The target was the VRR-NUC domain protein from Gemmata sp. SH-PL17.

Target sequence: MLTQAGVNPVLGLSEAKFQSKVTALATAEGWEWFHVYDSRLCPAGFPDLVVIRTGVLVVAELKVGRNKTTADQEKWLALFESIAGTRVFRWRPEHWFAIYAELTGKRN

Starting minibinder sequence: DPYEDYVEELRQFVEAIRRQRGSFTPAQRRALHRIRKRLVRAAIRQLREELREASRSDSEEGREERRQIRRALSQAEDLYEEVERDQ

Predicted complex (target, then binder):
């Protein structure tokens, strides 16, 4: 599951499975997280994932395939990014090694 | 019950930020306060809309859905008051 040199465990996964791998990693690394399962009840464009650990806030849109961020999503990401100490990402499966580095603090 | 489940997720988000309040700067706390209010207000607005839609049915299924929505709405309104007080 964890990254090895030359192996990306999330390539080709559905969005749901990609999201599950990211949240599993966040849990294993001690992050609390909020993931939108029913966007009907959220403000339009609210980020897919917010993770929190000891005053560190990471906010991410999780996308697969040809899906792009909407204007509403970009507005929310900009709002979060304006908060000092907050890191904002547009993560796709091909970014797995960067995701791993961010959530663990390690480089593979 | 998708309505109550979502409101419980919002409560967990609010609580996670509250638990870590001391680790955030004042600017972060102010921004997170606004974000939490917007989230909970949006949920309340949508729950009210869902209740209006469910009120168009006389069926037993429609009555049960209204009960679920009303419970979730009460919980979201309580959560909003808590967020308002947290500043």
């Amino acid at each position: 599951m964890l990254t090895q040199a030359g192996v990306n465990p999330v390539l080709g996964l559905s969005e749901a499975k990609f999201q599950s791998k990211v949240t599993a990693l966040a849990t294993a690394e001690g992050w609390e997280w909020f993931h939108v399962y029913d966007s009907r009840l959220c403000p339009a464009g609210f980020p897919d994932l917010v993770v929190i650990r000891t005053g560190v806030l990471v906010v991410a849109e999780l996308k697969v395939g040809r899906n792009k961020t909407t204007a509403d999503q970009e507005k929310w990401l900009a709002l979060f990014e304006s908060i000092a100490g907050t890191r904002v990402f547009r993560w796709r499966p091909e970014h797995w090694f960067a995701i791993y580095a961010e959530l663990t603090g390690k480089r593979n | 019950d998708p309505y109550e489940d979502y409101v419980e997720e919002l409560r967990q988000f609010v609580e996670a930020i509250r638990r870590q309040r001391g680790s955030f700067t004042p600017a972060q706390r102010r921004a997170l306060h606004r974000i939490r209010k917007r989230l909970v207000r949006a949920a309340i607005r949508q729950l009210r809309e869902e209740l209006r839609e469910a009120s168009r049915s006389d069926s037993e299924e429609g009555r049960e859905e209204r009960r679920q929505i009303r419970r979730a709405l009460s919980q979201a309104e309580d959560l909003y008051e808590e967020v308002e007080r947290d500043q």

Nothing was measured in the laboratory: all structures were predicted, and each effect was judged from a computed score for the interface.

The first variant introduced Y6M, F13A and E50Q into the starting design, the initial template. In the binder's first helix, Tyr6 had packed against target Phe34, Leu41 and Cys42, and Phe13 against target Phe34, Val50 and Ile52; in the second helix, Glu50 had formed a salt bridge with target Arg40. The combination was predicted to be very harmful. The complex could no longer be modelled with confidence, possibly because two aromatic rings had been taken off a hydrophobic surface at once.

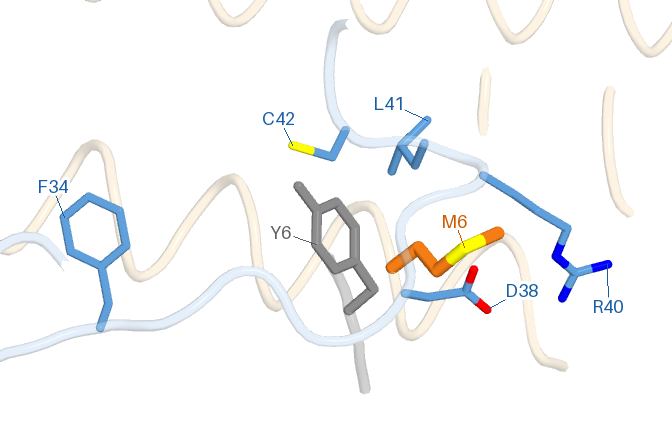
Y6M beside target Phe34, Leu41 and Cys42, with the old side chain in gray, the new one in orange and target residues in blue. Throughout, dashed lines are the polar contacts of just the one model drawn; only those that persist from model to model count as bonds in the text.

Q28V and E50D both altered the second helix, where binder Gln28 had touched target Ile83 and Ala84 and hydrogen-bonded to the Ala84 backbone. The pair was predicted to be tolerated, and the template stayed unchanged. Val28 kept the packing without the hydrogen bond, and Asp50 kept the salt bridge to target Arg40, suggesting that neither that hydrogen bond nor the length of the acid mattered much.

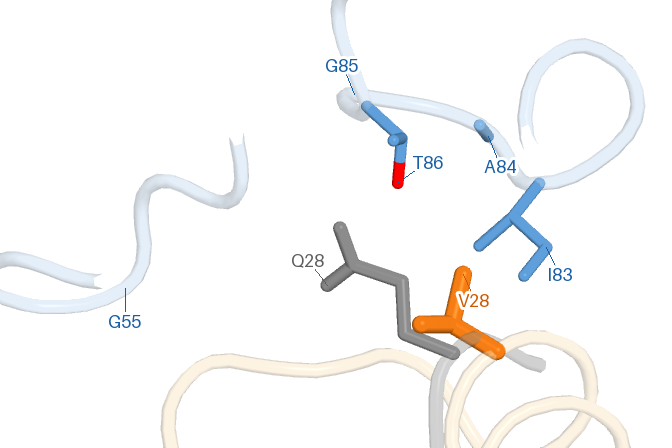
Q28V with target Ile83, Ala84 and Gly85.

Q46K replaced a glutamine lying against target Arg40 and Leu41, while R66A removed a third-helix arginine with no persistent target contact. These mutations were predicted to be harmless but offered no gain, and were not kept. Binder Lys46 still reached Leu41, which its long aliphatic stem could plausibly cover as glutamine had, and Ala66 stayed off the interface.

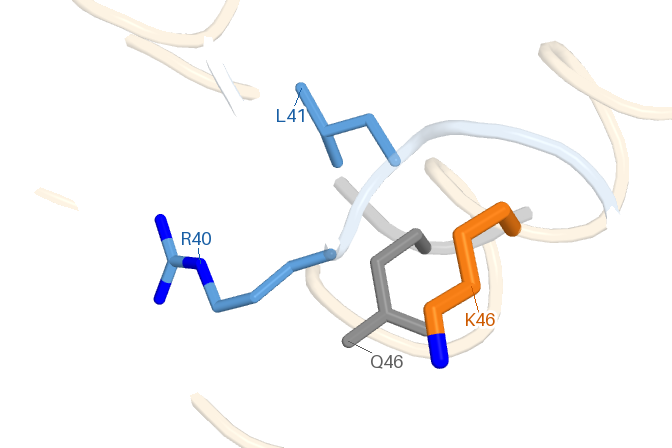
Q46K with target Arg40 and Leu41.

Another variant combined E9Q, A16I and A42T. Binder Glu9 had rested on target Phe34 and Tyr37, Ala16 on target Glu32, and Ala42 on target Pro43. It was expected to be a much stronger binder and became the template. Gln9 hydrogen-bonded to the backbone of target His35, Ile16 extended to target Ile52, and Thr42 added target Cys42. An amide can donate a hydrogen bond where a carboxylate cannot, and the larger side chains probably filled space left by the alanines, although their contributions were not separated.

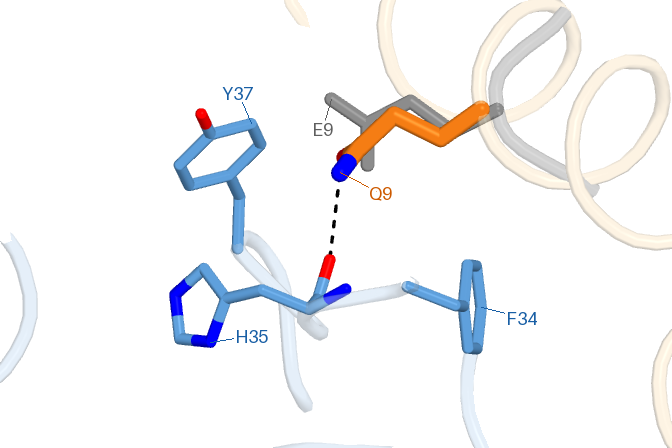
E9Q with target Phe34, His35 and Tyr37.

Q9E and I16A restored the original residues in place of the glutamine bonded to target His35 and the isoleucine touching target Glu32 and Ile52, leaving binder Thr42 in place. By the score, this variant was inferior to the template. The His35 bond and the contact from position 16 to Ile52 both disappeared. At least one of the two reverted mutations had therefore contributed to the earlier gain.

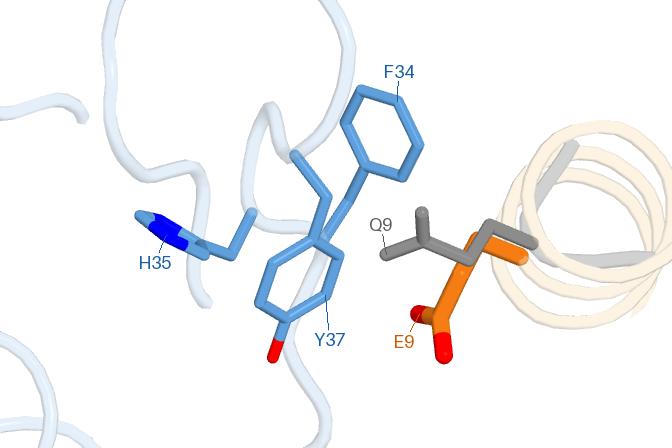
Q9E with target Phe34, His35 and Tyr37.

R19E, R38K and T42S were tested together. Binder Arg19 had formed a salt bridge with target Glu32, Arg38 had lain against target Trp76, and Thr42 against target Cys42 and Pro43. The set was predicted to be severely damaging. Glu19 made no lasting contact, Ser42 kept only Pro43, and Lys38 touched both Trp76 and target Leu79. Placing an acid near Glu32 instead of its positive partner was the likeliest cause, though loss of the threonine methyl may have added to it.

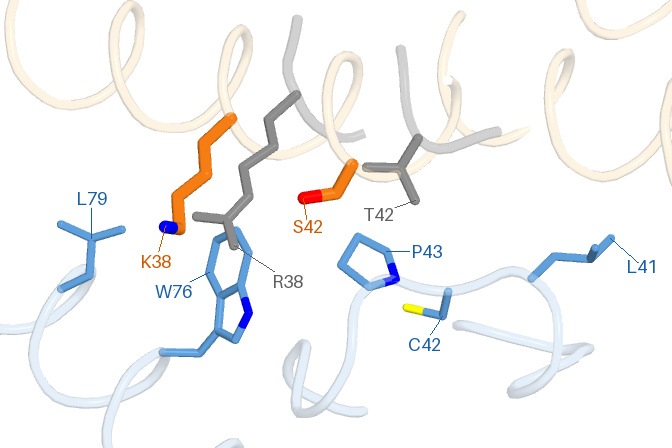
T42S and R38K with target Cys42, Pro43, Trp76 and Leu79.

Y6F removed the hydroxyl from a tyrosine that packed on target Leu41 in this template, and Q20M replaced a glutamine that touched target Ile52 and bonded to the backbone of target Thr54. A much weaker binder was expected. Phe6 still packed on Leu41, and Met20 lay across target Glu32, Ile52 and Arg53 without hydrogen bonding. This partly charged site may have needed a polar side chain, but a role for the tyrosine hydroxyl could not be excluded.

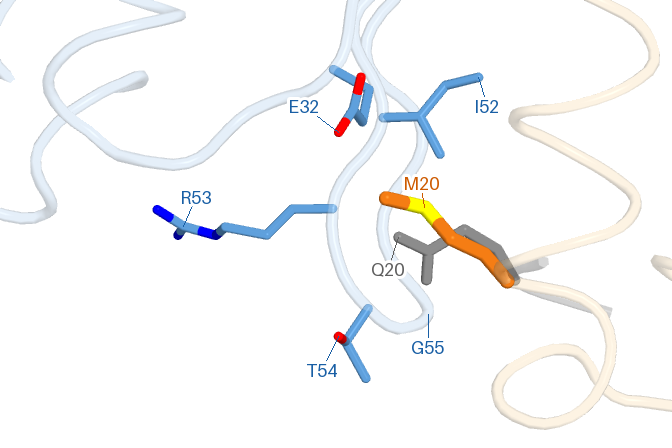
Q20M with target Glu32, Ile52, Arg53 and Thr54.

In the variant carrying T25N, Q28R and L47Y, the replaced residues were a loop threonine that grazed target Ala84, a glutamine on target Ile83 and a leucine on target Leu41. The mutations were predicted to be harmful. Binder Arg28 nevertheless hydrogen-bonded to the backbones of target Gly55, Ala84 and Gly85, while Tyr47 stayed on Leu41 and Asn25 had no stable partner. The contacts did not explain the decline.

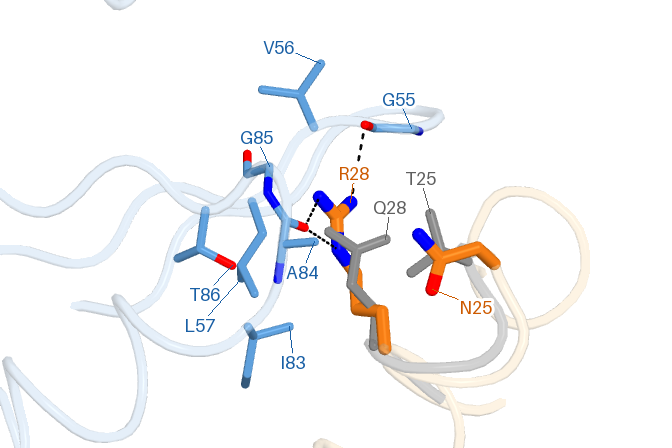
Q28R and T25N with target Gly55, Ile83, Ala84 and Gly85.

Q9E and T42S were then combined with A31V. Binder Gln9 had supplied the bond to target His35, Thr42 had covered target Cys42 and Pro43, and Ala31 had sat against target Ile83. The result was inferior by the score. Val31 retained its contact, but Glu9 lost the hydrogen bond and Ser42 lost Cys42. Both variants restoring Glu9 had thus declined, consistent with a preference for the neutral amide, although neither tested it alone.

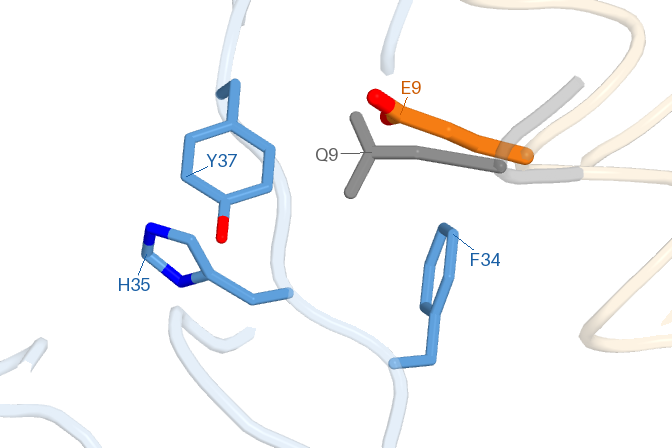
Q9E shown with target Phe34, His35 and Tyr37.

F13L and F24I exchanged two binder rings for aliphatic side chains. Phe13 had packed on target Phe34 and Val50, and Phe24, in the loop after the first helix, on target Ile52 and Gly55. The prediction was that this would be highly damaging. Leu13 reached Phe34 but not Val50, and Ile24 had no consistent target contact. As with the earlier alanine, a smaller residue at position 13 probably left the hydrophobic face of the target's strands underfilled.

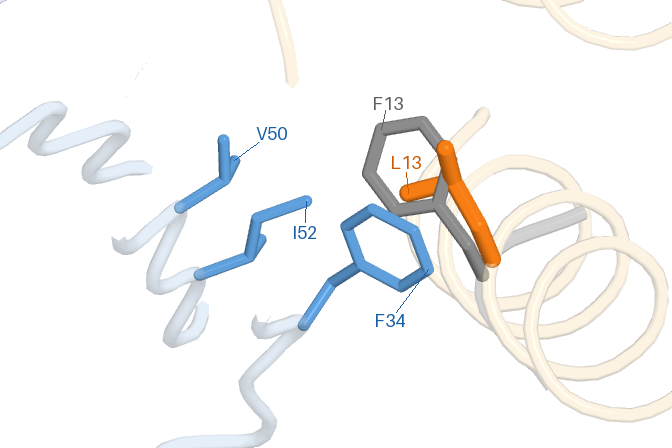
F13L with target Phe34, Val50 and Ile52.

Q20H, Q46K and E50Y changed the glutamine contacting target Ile52 and Thr54, the glutamine on target Leu41, and a glutamate that by now only brushed target Arg40. Together they were predicted to be advantageous, and this variant became the template. Binder His20 hydrogen-bonded to target Glu32 and packed on Ile52 and Arg53, while Tyr50 lay against target Arg40 and Leu41. Lys46 stayed on Leu41. Because Q46K had earlier appeared neutral, the gain more likely came from the polar ring at position 20, the broad aromatic surface at position 50, or both.

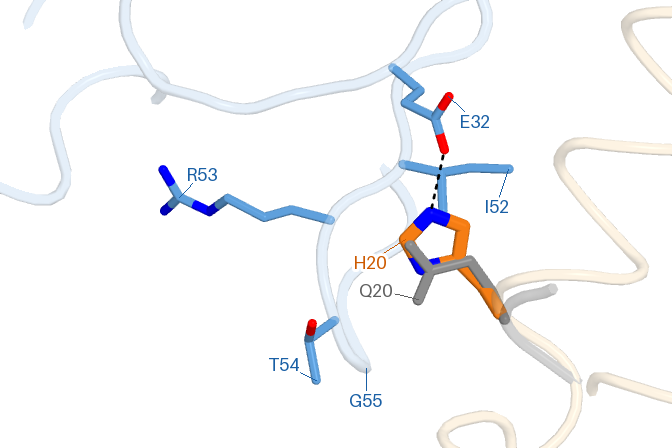
Q20H with target Glu32, Ile52, Arg53 and Thr54.

F24E and L47D put acids in place of binder residues that had touched target Ile52 and Leu41, respectively. This variant was expected to be a weaker binder than the template. Glu24 made no sustained contact, and Asp47 scarcely reached Leu41. Carboxylates are costly to shield from water, which may have made them poor neighbors for these nonpolar side chains.

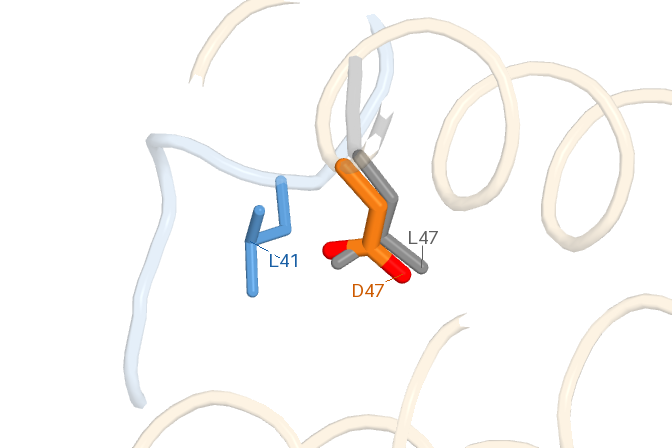
L47D with target Leu41.

T42V altered the threonine resting on target Pro43, and Y80L a third-helix tyrosine without a regular target partner. Both were predicted to be tolerated in combination, with no gain, so the template was retained. Binder Val42 kept the Pro43 contact and Leu80 remained uninvolved. Valine resembles threonine in shape, which suggested that a small branched side chain mattered more here than a hydroxyl.

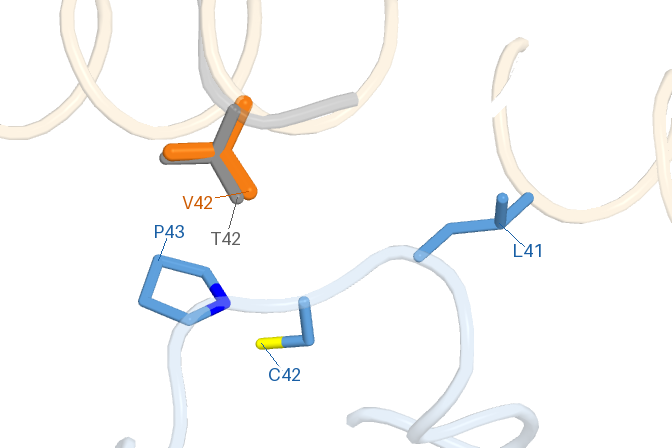
T42V with target Leu41, Cys42 and Pro43.

Y3K, Y6K and I16T all fell in the first helix. Binder Tyr3 had packed on target Arg40, Tyr6 on target Val36, Leu41 and Cys42, and Ile16 on target Glu32 and Ile52. The score ranked this variant as inferior. Lys3 made only a glancing contact with Leu41, Lys6 kept Leu41 alone, and Thr16 retained both partners. Flexible, charged chains probably covered this target loop less well than the tyrosine rings had.

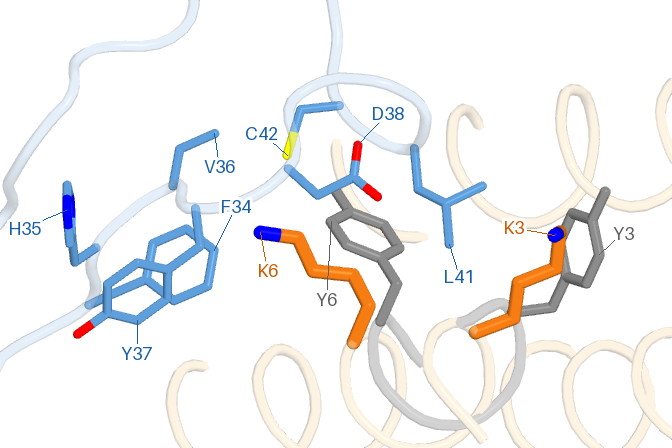
Y6K and Y3K with target Val36, Asp38, Leu41 and Cys42.

F24L was combined with I35K and R38A. Binder Phe24 had touched target Ile52, Ile35 had nestled among target Phe46, Trp76, Leu79 and Phe80, and Arg38 had lain on Trp76. The combination was predicted to be harmful. Leu24 only grazed target Leu57, Ala38 still touched Trp76, and Lys35 extended to target Pro47 and Val50 while losing Leu79. Setting a charge among these hydrophobic residues, with no acid to pair with, was a plausible cause.

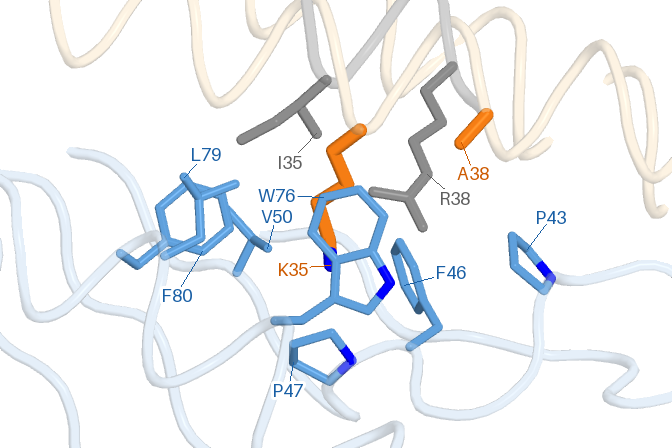
I35K and R38A with target Phe46, Val50, Trp76, Leu79 and Phe80.

P2Y and F24Y introduced tyrosines for a proline that had lightly touched target Asp38 and Arg40 and for the phenylalanine on target Ile52. Binding was expected to be weaker. Binder Tyr2 bonded to the Asp38 backbone and packed on target Asp38, Arg40 and Leu41, whereas Tyr24 made only marginal contacts. The contacts offered no clear explanation, and the additions at the binder's N-terminus brought no net benefit.

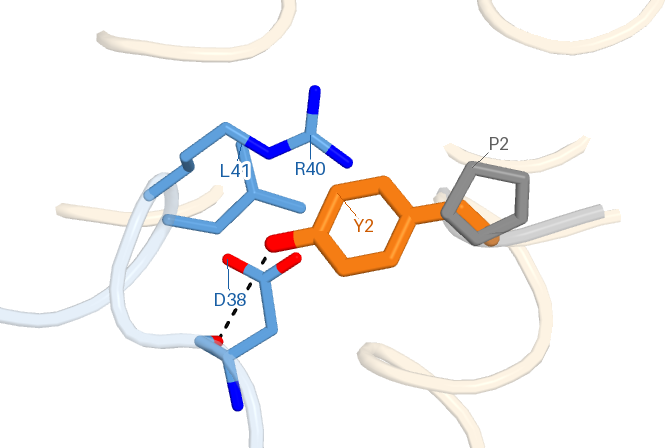
P2Y with target Asp38, Arg40 and Leu41.

F13Y, Q28W and I35V affected the ring on target Phe34 and Val50, the glutamine on target Ile83, and the isoleucine in the hydrophobic patch around target Trp76. They were predicted to be strongly damaging. Binder Tyr13 kept its partners, Trp28 spread over target Gly55 to Leu57 and Ile83 to Gly85, and Val35 lost target Leu79. A hydroxyl in a nonpolar site, crowding by tryptophan or thinner packing at position 35 could each have contributed. As with Arg28, broader contact accompanied a poorer prediction.

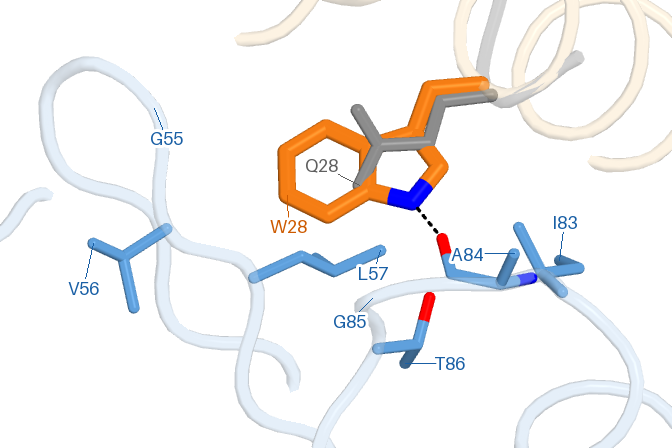
Q28W with target Gly55, Leu57, Ile83, Ala84 and Gly85.

Y6R, I16T and K46R replaced the tyrosine on target Val36, Leu41 and Cys42, the isoleucine on target Glu32 and Ile52, and the lysine on Leu41. The variant was inferior to the template by the score. Binder Arg6 formed a salt bridge with target Asp38 but came close to the like-charged target Arg40. Thr16 lost Ile52, and Arg46 made only faint contacts. The new ion pair apparently did not offset the repulsion and lost nonpolar packing.

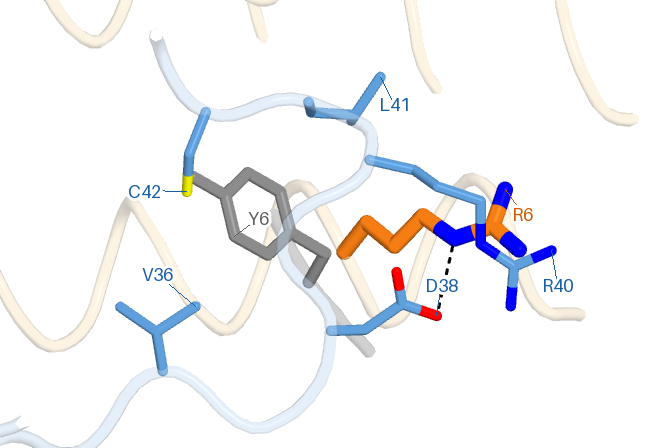
Y6R with target Val36, Asp38, Arg40 and Leu41.

F24L and L47A reduced the size of the binder residues packing on target Ile52 and Leu41, respectively. The pair was predicted to be helpful and was adopted. Leu24 had no persistent target contact and Ala47 hardly touched Leu41, but elsewhere binder Pro2 packed on target Arg40, Tyr3 on Leu41 and Leu10 on target Phe34. Smaller side chains may have let the first helix settle more closely, although the direct contacts did not explain the gain. The result also suggested that I35K or R38A, rather than F24L, had caused the earlier decline of that combination.

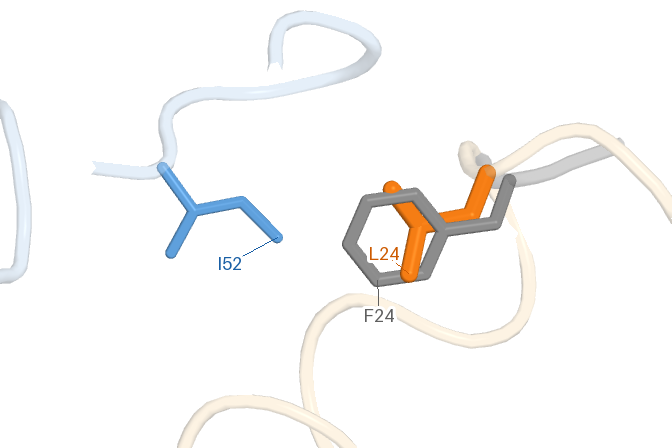
F24L with target Ile52.

This variant was the best overall, carrying E9Q, A16I, Q20H, F24L, A42T, Q46K, L47A and E50Y. It was expected to be a much stronger binder than the starting design, and its interface was modelled with confidence.

Final sequence: DPYEDYVEQLRQFVEIIRRHRGSLTPAQRRALHRIRKRLVRTAIRKAREYLREASRSDSEEGREERRQIRRALSQAEDLYEEVERDQ

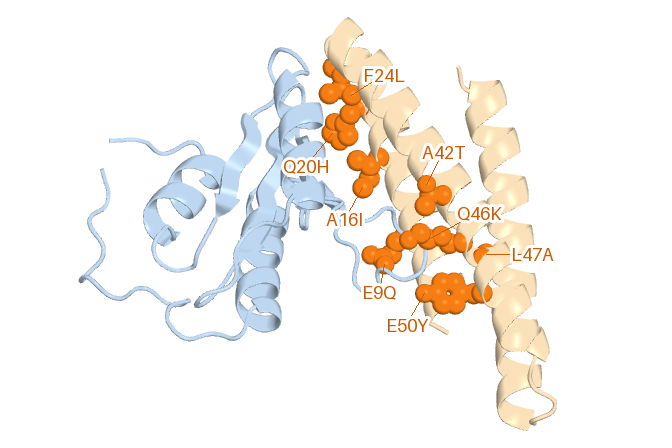
The final complex, with the target in pale blue, the binder in pale orange and side chains differing from the start as orange spheres.

Taken together, the predictions favored a hydrophobic center with matched polar groups at its edges, though most evidence came from combined mutations. The center comprised binder Phe13 on target Phe34 and Val50, Ile16 on target Ile52, and Ile35 among target Phe46, Trp76, Leu79 and Phe80, with Leu10 and Leu39 alongside. The target loop from Val36 to Pro43 was best covered by tyrosines at binder positions 3, 6 and 50, with threonine or valine at position 42. The favored polar residues were binder Gln9, bonding to the target His35 backbone, and Arg19 and His20, both engaging target Glu32. Binder positions 24 and 47 did not need close target contact.

The predictions argued against replacing binder Tyr6 or Phe13, placing acids at positions 9, 19, 24 or 47, putting methionine at position 20, or burying a charge at position 35. Nor did they favor large side chains at positions 2 and 28, where additional contacts came with no expected gain in binding.